# Substitutions in a minibinder against a mycobacterial HPt domain-containing protein

A surface rich in leucine, alanine and phenylalanine offers few hydrogen bonds to hold a partner in register, so a binder must recognize it largely by shape. That was the problem posed by this mostly helical site on an HPt domain-containing protein from Mycobacterium.

Target sequence: MTDSPYSEQPAPQDLKKIAADFATARRLFADMAAADQEGVAEGLRRVEESGRGASVLLAACQLGLEFARTCESANLLRDDEGPLTLQVFLDSSALNQLAAQAD

Starting minibinder, 92 residues: SKKSKKILEFLEDIFKKNGPTEAAKELKKFFKSSSEFSELFTAFLEMFVEATKSNDKKKLALFFAFAAFLYDIIVENDPDASEYLRYLRLLQ

Co-folded model of the target and the binder:
Amino acid sequence: MTDSPYSEQPAPQDLKKIAADFATARRLFADMAAADQEGVAEGLRRVEESGRGASVLLAACQLGLEFARTCESANLLRDDEGPLTLQVFLDSSALNQLAAQAD
Amino acid sequence: SKKSKKILEFLEDIFKKNGPTEAAKELKKFFKSSSEFSELFTAFLEMFVEATKSNDKKKLALFFAFAAFLYDIIVENDPDASEYLRYLRLLQ
């Protein structure tokens, strides 16, 4: 049995830090998409200096997974036979197939 | 970048040889260095952009799988992070 989700509630300052981590992650995605290499380098430097690297990366991963769920809901995750759930899409050996292509 | 490409090759190799669980262990070792952290994060961001720009199903699958692996590794190894991210999910 896991601990109750309400017994170890985060402090309000921790919630603000987590929200800021998501904002930082979103900015890094946006800067990379804009090919702003200096913006990405500066953002990652600030993340490293803050000591919150793991937290910011976790936020970025969560945002990536939310994007994946959006794609699933829009039926964009597909094979030759039609739409796939996210689980099946990942389990269809996408990593193994890509690894077989790579040197 | 050259360093980011090297990291992507490393990740592809450990995923190919070891599957998700062993890849997570090797990635965690890689992740603890600050210089390797920035390169890993850069590679993750590059993978996102490449997947969305190219609309390549295989690159998209790689990006999502990578996000899932990193998420699970961090959550399993940082109990404070898992609690906070569950709470933030409810705020969305």

Nothing was assayed: all structures and effects on binding were computed predictions. Each mutant was made from the current lead, the best binder up to that point, and compared with it. Substitutions were carried forward only when a mutant became the lead. Residues below belong to the binder unless identified as the target's.

## F64A

F64A removed a helix 4 ring that lay against target Phe67, Ala68, Leu77 and Phe89. The mutant was predicted to grip the target more loosely than the starting design. No reliable pose emerged, but alanine probably left this nonpolar pocket underfilled.

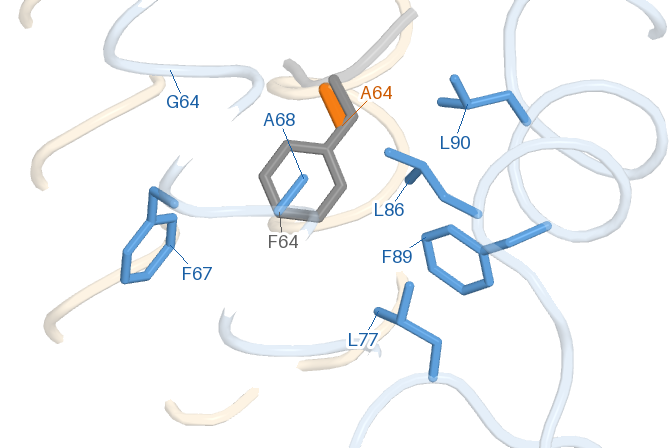
F64A, with the old side chain gray, the new one orange, and target residues including Phe67, Leu77 and Phe89 blue. Dashes in these pictures mark polar contacts in a single prediction; only those that persist from model to model count as bonds in the text.

## I74A and A81G

I74A shortened a helix 4 residue touching target Leu57 and Leu58, while A81G removed a helix 5 methyl that grazed target Leu58. This mutant was expected to bind far less avidly than the current lead. Its placement was uncertain; lost packing and glycine's weak helix preference could both have contributed.

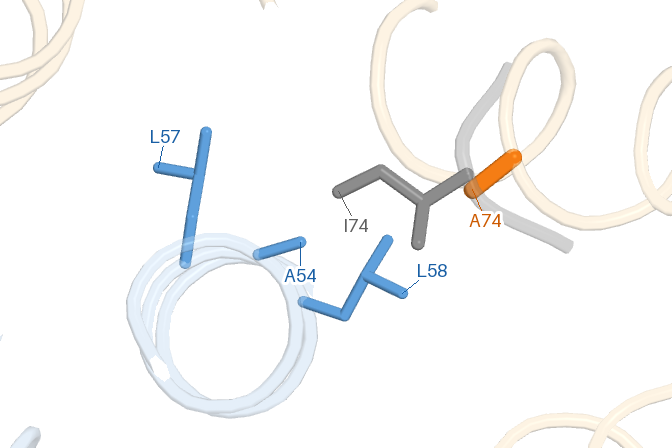
I74A beside target Ala54, Leu57 and Leu58.

## F44Y

F44Y added a hydroxyl to a helix 3 ring contacting target Phe29, Ala60 and Cys61. The computed call was flat binding. Tyrosine kept those neighbors and hydrogen-bonded to the backbone of target Ala60, perhaps only repaying the cost of taking its hydroxyl out of water.

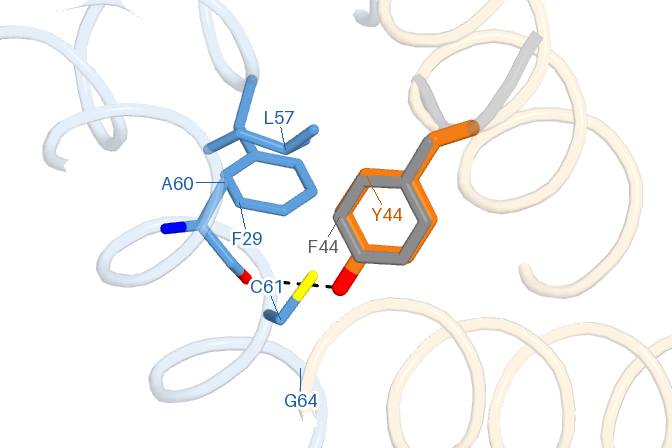
F44Y near target Phe29, Ala60 and Cys61.

## F41I

F41I replaced a helix 3 ring nestled among target Leu28, Leu44, Val56, Leu57 and Ala60. In short, the prediction was little change. Isoleucine retained target Leu44, Val56 and Leu57, and nearby contacts shifted, with binder Leu40 meeting target Leu57 as binder Phe31 left it. That repacking may have compensated for the smaller side chain.

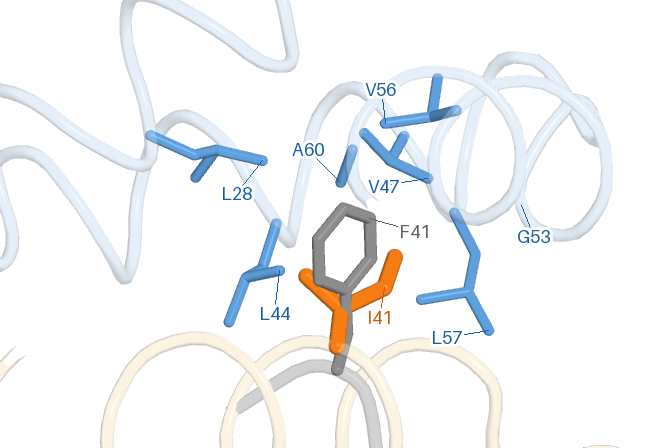
F41I among target Leu28, Leu44, Val56 and Leu57.

## L60F and Y87F

L60F enlarged a helix 4 residue that brushed target Phe67, Leu77 and Phe89; Y87F removed the hydroxyl from a helix 5 ring on target Leu15. With both made, the modelled grip was looser. There was no dependable pose to explain why.

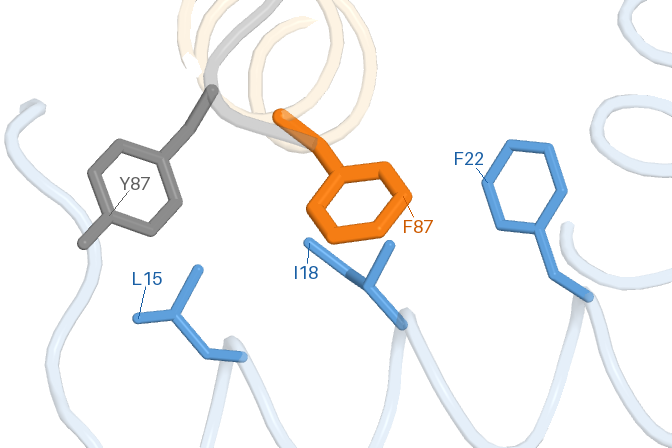
Y87F near target Leu15, Ile18 and Phe22.

## F64W

F64W enlarged the ring lying against target Phe67, Ala68, Leu77 and Phe89. The mutant was predicted to bind less avidly than the current lead. It could not be placed with confidence, though the indole may have been too bulky for the pocket.

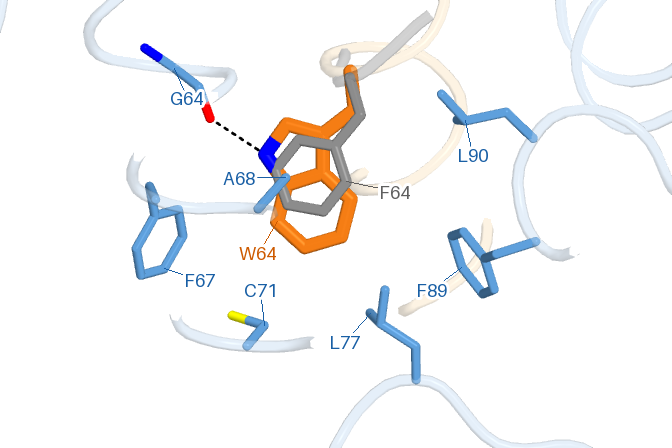
F64W among target Phe67, Cys71, Leu77 and Phe89.

## F48L

F48L exchanged the helix 3 ring contacting target Phe29 and Phe67 for a branched aliphatic chain. The computed call was sharply reduced binding. No trustworthy pose resulted, but leucine plausibly lacked the reach and flat face needed to bridge those aromatic neighbors.

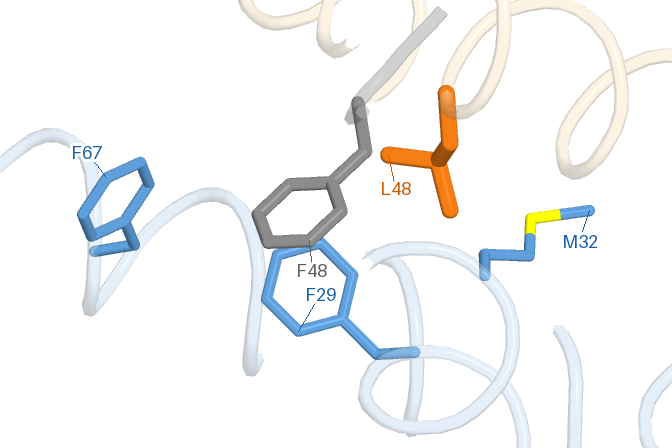
F48L beside target Phe29, Met32 and Phe67.

## F31M and R89Q

F31M replaced a helix 2 ring on target Leu57, and R89Q neutralized a helix 5 residue with no lasting target contact. The prediction was better binding, and this mutant became the current lead. Met31 reached target Ala54 as well as Leu57, while Gln89 remained unengaged. Methionine's flexibility may have improved the fit, although the charge change could also have mattered.

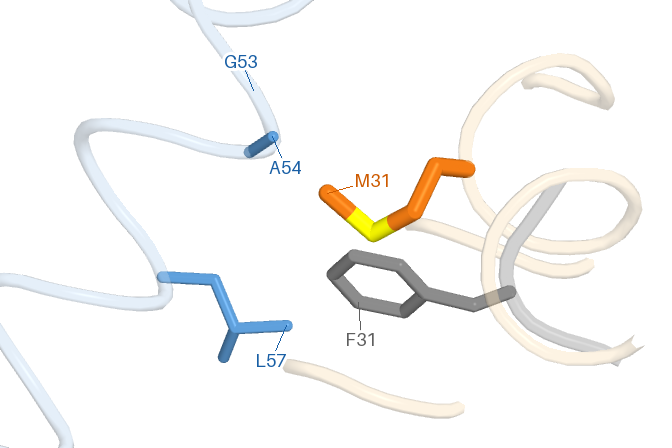
F31M near target Gly53, Ala54 and Leu57.

## F64V and L91I

F64V shrank the residue against target Phe67, Ala68, Leu77 and Phe89, while L91I reshaped a helix 5 contact with target Leu15, Ile18 and Ala19. Together they loosened the predicted grip. Val64 gained target Leu90 but lost Phe67 and Leu77, and Ile91 only skimmed target Leu15 and Ile18. Poorer packing at either site could have been responsible.

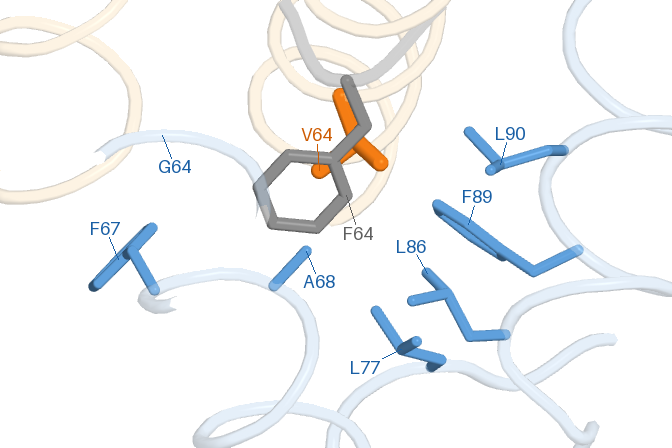
F64V among target Phe67, Ala68, Phe89 and Leu90.

## I74L and Y87W

I74L moved the branch point of the side chain on target Leu57 and Leu58; Y87W enlarged a ring that now touched target Pro10 and Ile18. The mutant was expected to bind about as well as the current lead. Leu74 preserved its predecessor's contacts, suggesting that similar bulk sufficed. Trp87 found no consistent partner, although binder Tyr84 picked up target Pro10.

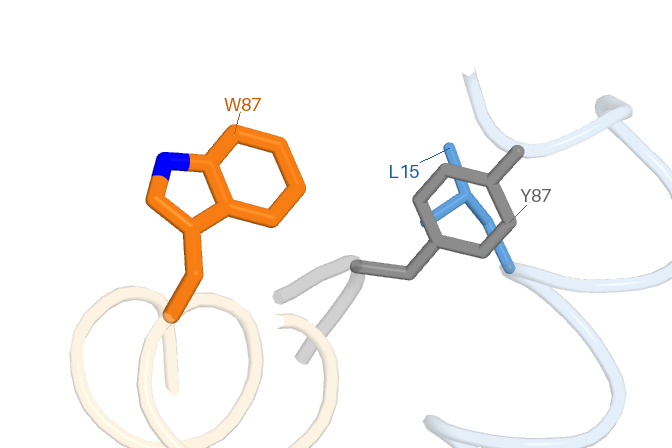
Y87W near target Leu15, with the old binder superimposed on the new pose.

## S38A and I74V

S38A removed a hydroxyl from a helix 3 residue now only grazing target Leu44 and Glu48, and I74V trimmed the residue on target Leu57 and Leu58. The computed call was a steep drop in binding. Ala38 remained marginal, Val74 kept the old neighbors and added target Ala54, and binder Phe37 lost target Val47. These modest shifts did not explain so large an effect.

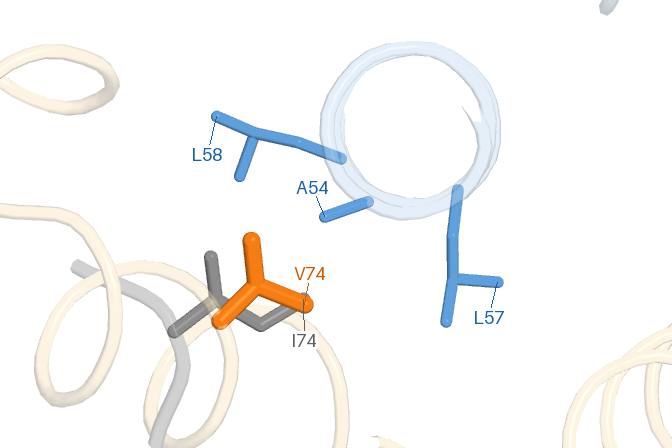
I74V beside target Ala54, Leu57 and Leu58.

## K57T and I74S

K57T shortened a helix 4 lysine hydrogen-bonded to the backbone of target Arg78; I74S put a polar group where isoleucine had met target Leu57 and Leu58. In short, much worse binding was predicted. The pose was unresolved, but threonine probably lacked the reach for that bond, and serine would have covered leucines poorly.

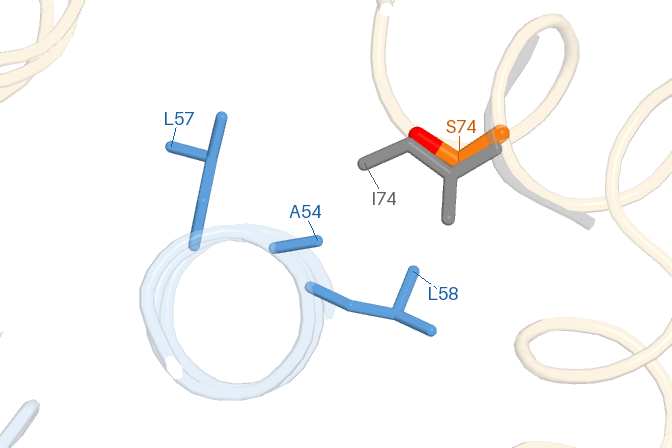
I74S beside target Ala54, Leu57 and Leu58.

## L60I and Y87F

L60I altered the light contact with target Phe67, Leu77 and Phe89, while Y87F changed the ring on target Pro10 and Ile18. Once both were made, the modelled grip was far looser. Ile60 had no persistent contact, whereas Phe87 kept tyrosine's partners, leaving the size of the loss unexplained. Both mutants containing Y87F also changed Leu60, so the effects could not be separated.

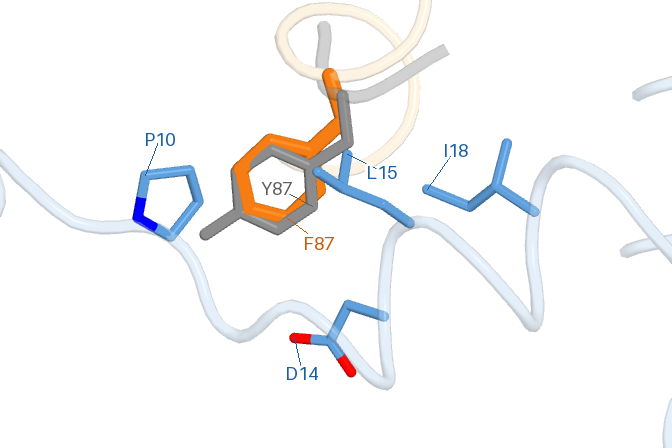
Y87F near target Pro10, Asp14, Leu15 and Ile18.

## E83R

E83R reversed the charge of a helix 5 residue with no regular target partner. The mutant was predicted to bind more avidly and became the current lead. Arg83 lay against target Tyr6; binder Leu88 gained target Gln62, while binder Leu85 lost target Leu58. A long, positive side chain probably suited the target's acidic N-terminal stretch better than glutamate had.

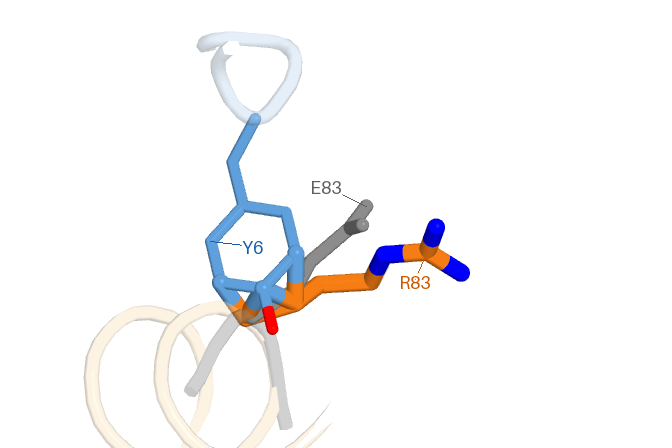
E83R beside target Tyr6.

## F41L

F41L replaced the ring among target Leu28, Leu44, Val56, Leu57 and Ala60. The computed call was reduced binding. Leucine lost target Val56 and Ala60, and binder Met31, Glu46 and Val49 also shed contacts, despite gains nearby. Isoleucine had retained target Val56 in an earlier lead, suggesting that shape mattered more here than aromaticity.

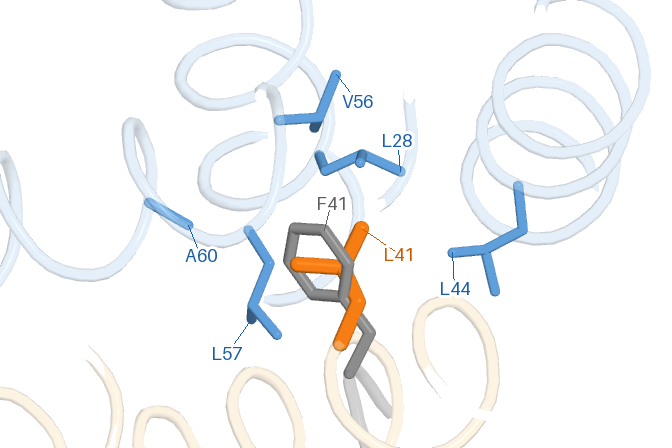
F41L among target Leu28, Leu44, Val56 and Leu57.

## L45I and F69I

L45I reshaped a helix 3 residue on target Leu28, Phe29 and Met32, and F69I replaced a helix 4 ring without stable target contact. The prediction was much worse binding. Ile45 kept the same partners and Ile69 brushed target Leu95, but binder Tyr84 lost target Asp21 and a hydrogen bond to the backbone of target Ser55. The substitutions may have indirectly disturbed how helix 5 sat.

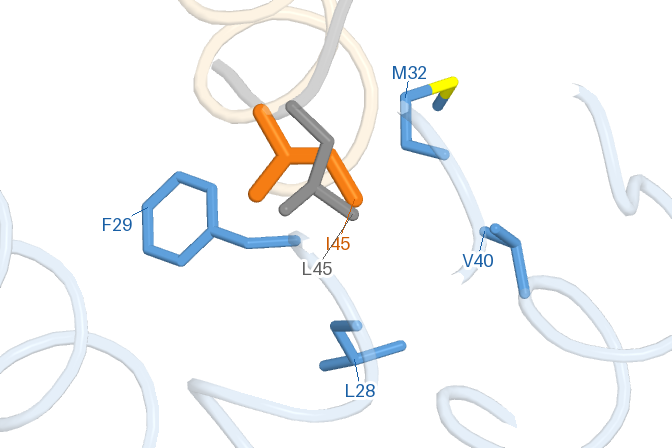
L45I near target Leu28, Phe29 and Met32.

## K57R and Y87W

K57R lengthened a residue that by now had no sustained target contact; Y87W expanded the ring on target Pro10, Asp14, Leu15 and Ile18. With both made, the predicted grip tightened, and the mutant became the current lead. Arg57 restored the hydrogen bond to the backbone of target Arg78, while Trp87 traded target Leu15 for Glu8 and Gln9. Extra reach at either position may have helped. Trp87 had been unengaged when paired with I74L, so its contacts apparently depended on context.

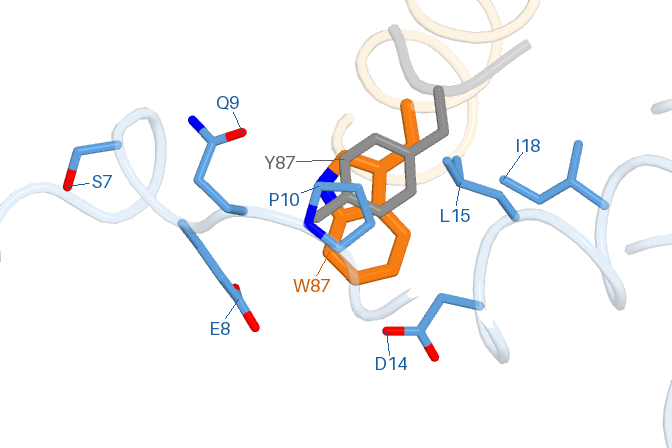
Y87W near target Glu8, Gln9, Pro10, Asp14 and Ile18.

## F44Y in the updated lead

F44Y again added a hydroxyl to the ring against target Phe29, Ala60 and Cys61. The mutant was expected to bind about as well as the current lead and was not kept. The hydrogen bond to the backbone of target Ala60 reappeared, again perhaps offset by the cost of burying a polar group.

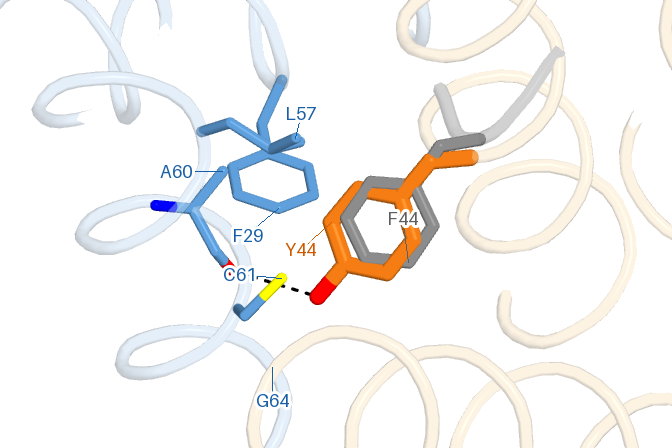
F44Y near target Phe29, Ala60 and Cys61.

## F31M, K57R, E83R, Y87W and R89Q together

The best design carried these substitutions. It was predicted to bind far better than the start, with a confidently modelled interface in which Arg83 formed a salt bridge with target Glu8.

Final sequence: SKKSKKILEFLEDIFKKNGPTEAAKELKKFMKSSSEFSELFTAFLEMFVEATKSNDRKKLALFFAFAAFLYDIIVENDPDASRYLRWLQLLQ

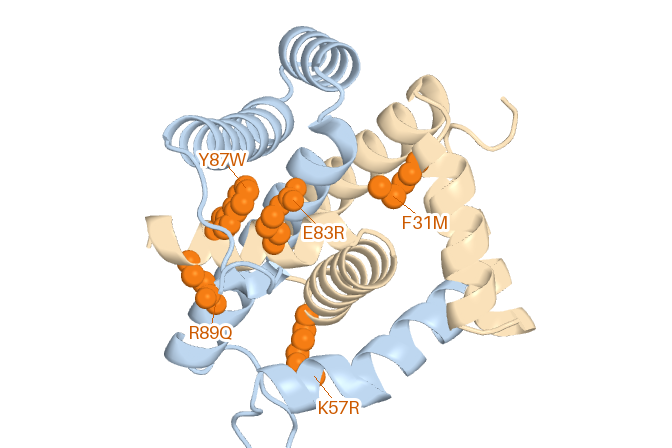
The final complex, with the target pale blue, the binder pale orange, and side chains differing from the start as orange spheres.

The predictions favored a nonpolar core on helices 3 and 4, including Phe41, Phe44, Leu45, Phe48, Phe64 and Ile74. Phenylalanine outperformed leucine at 48, and both smaller and larger replacements at 64. Position 41 tolerated isoleucine but not leucine, and 44 accepted tyrosine without benefit. Position 74 appeared to need the bulk of isoleucine or leucine, though it was never changed alone.

Around that core, the predictions favored long side chains: arginine at 83 near the target's acidic N-terminus and, on evidence from paired substitutions, methionine at 31, arginine at 57 and tryptophan at 87. They argued against small or polar residues at 74, against changing Leu60 together with Y87F, and against pairing L45I with F69I, however conservative those nonpolar swaps looked.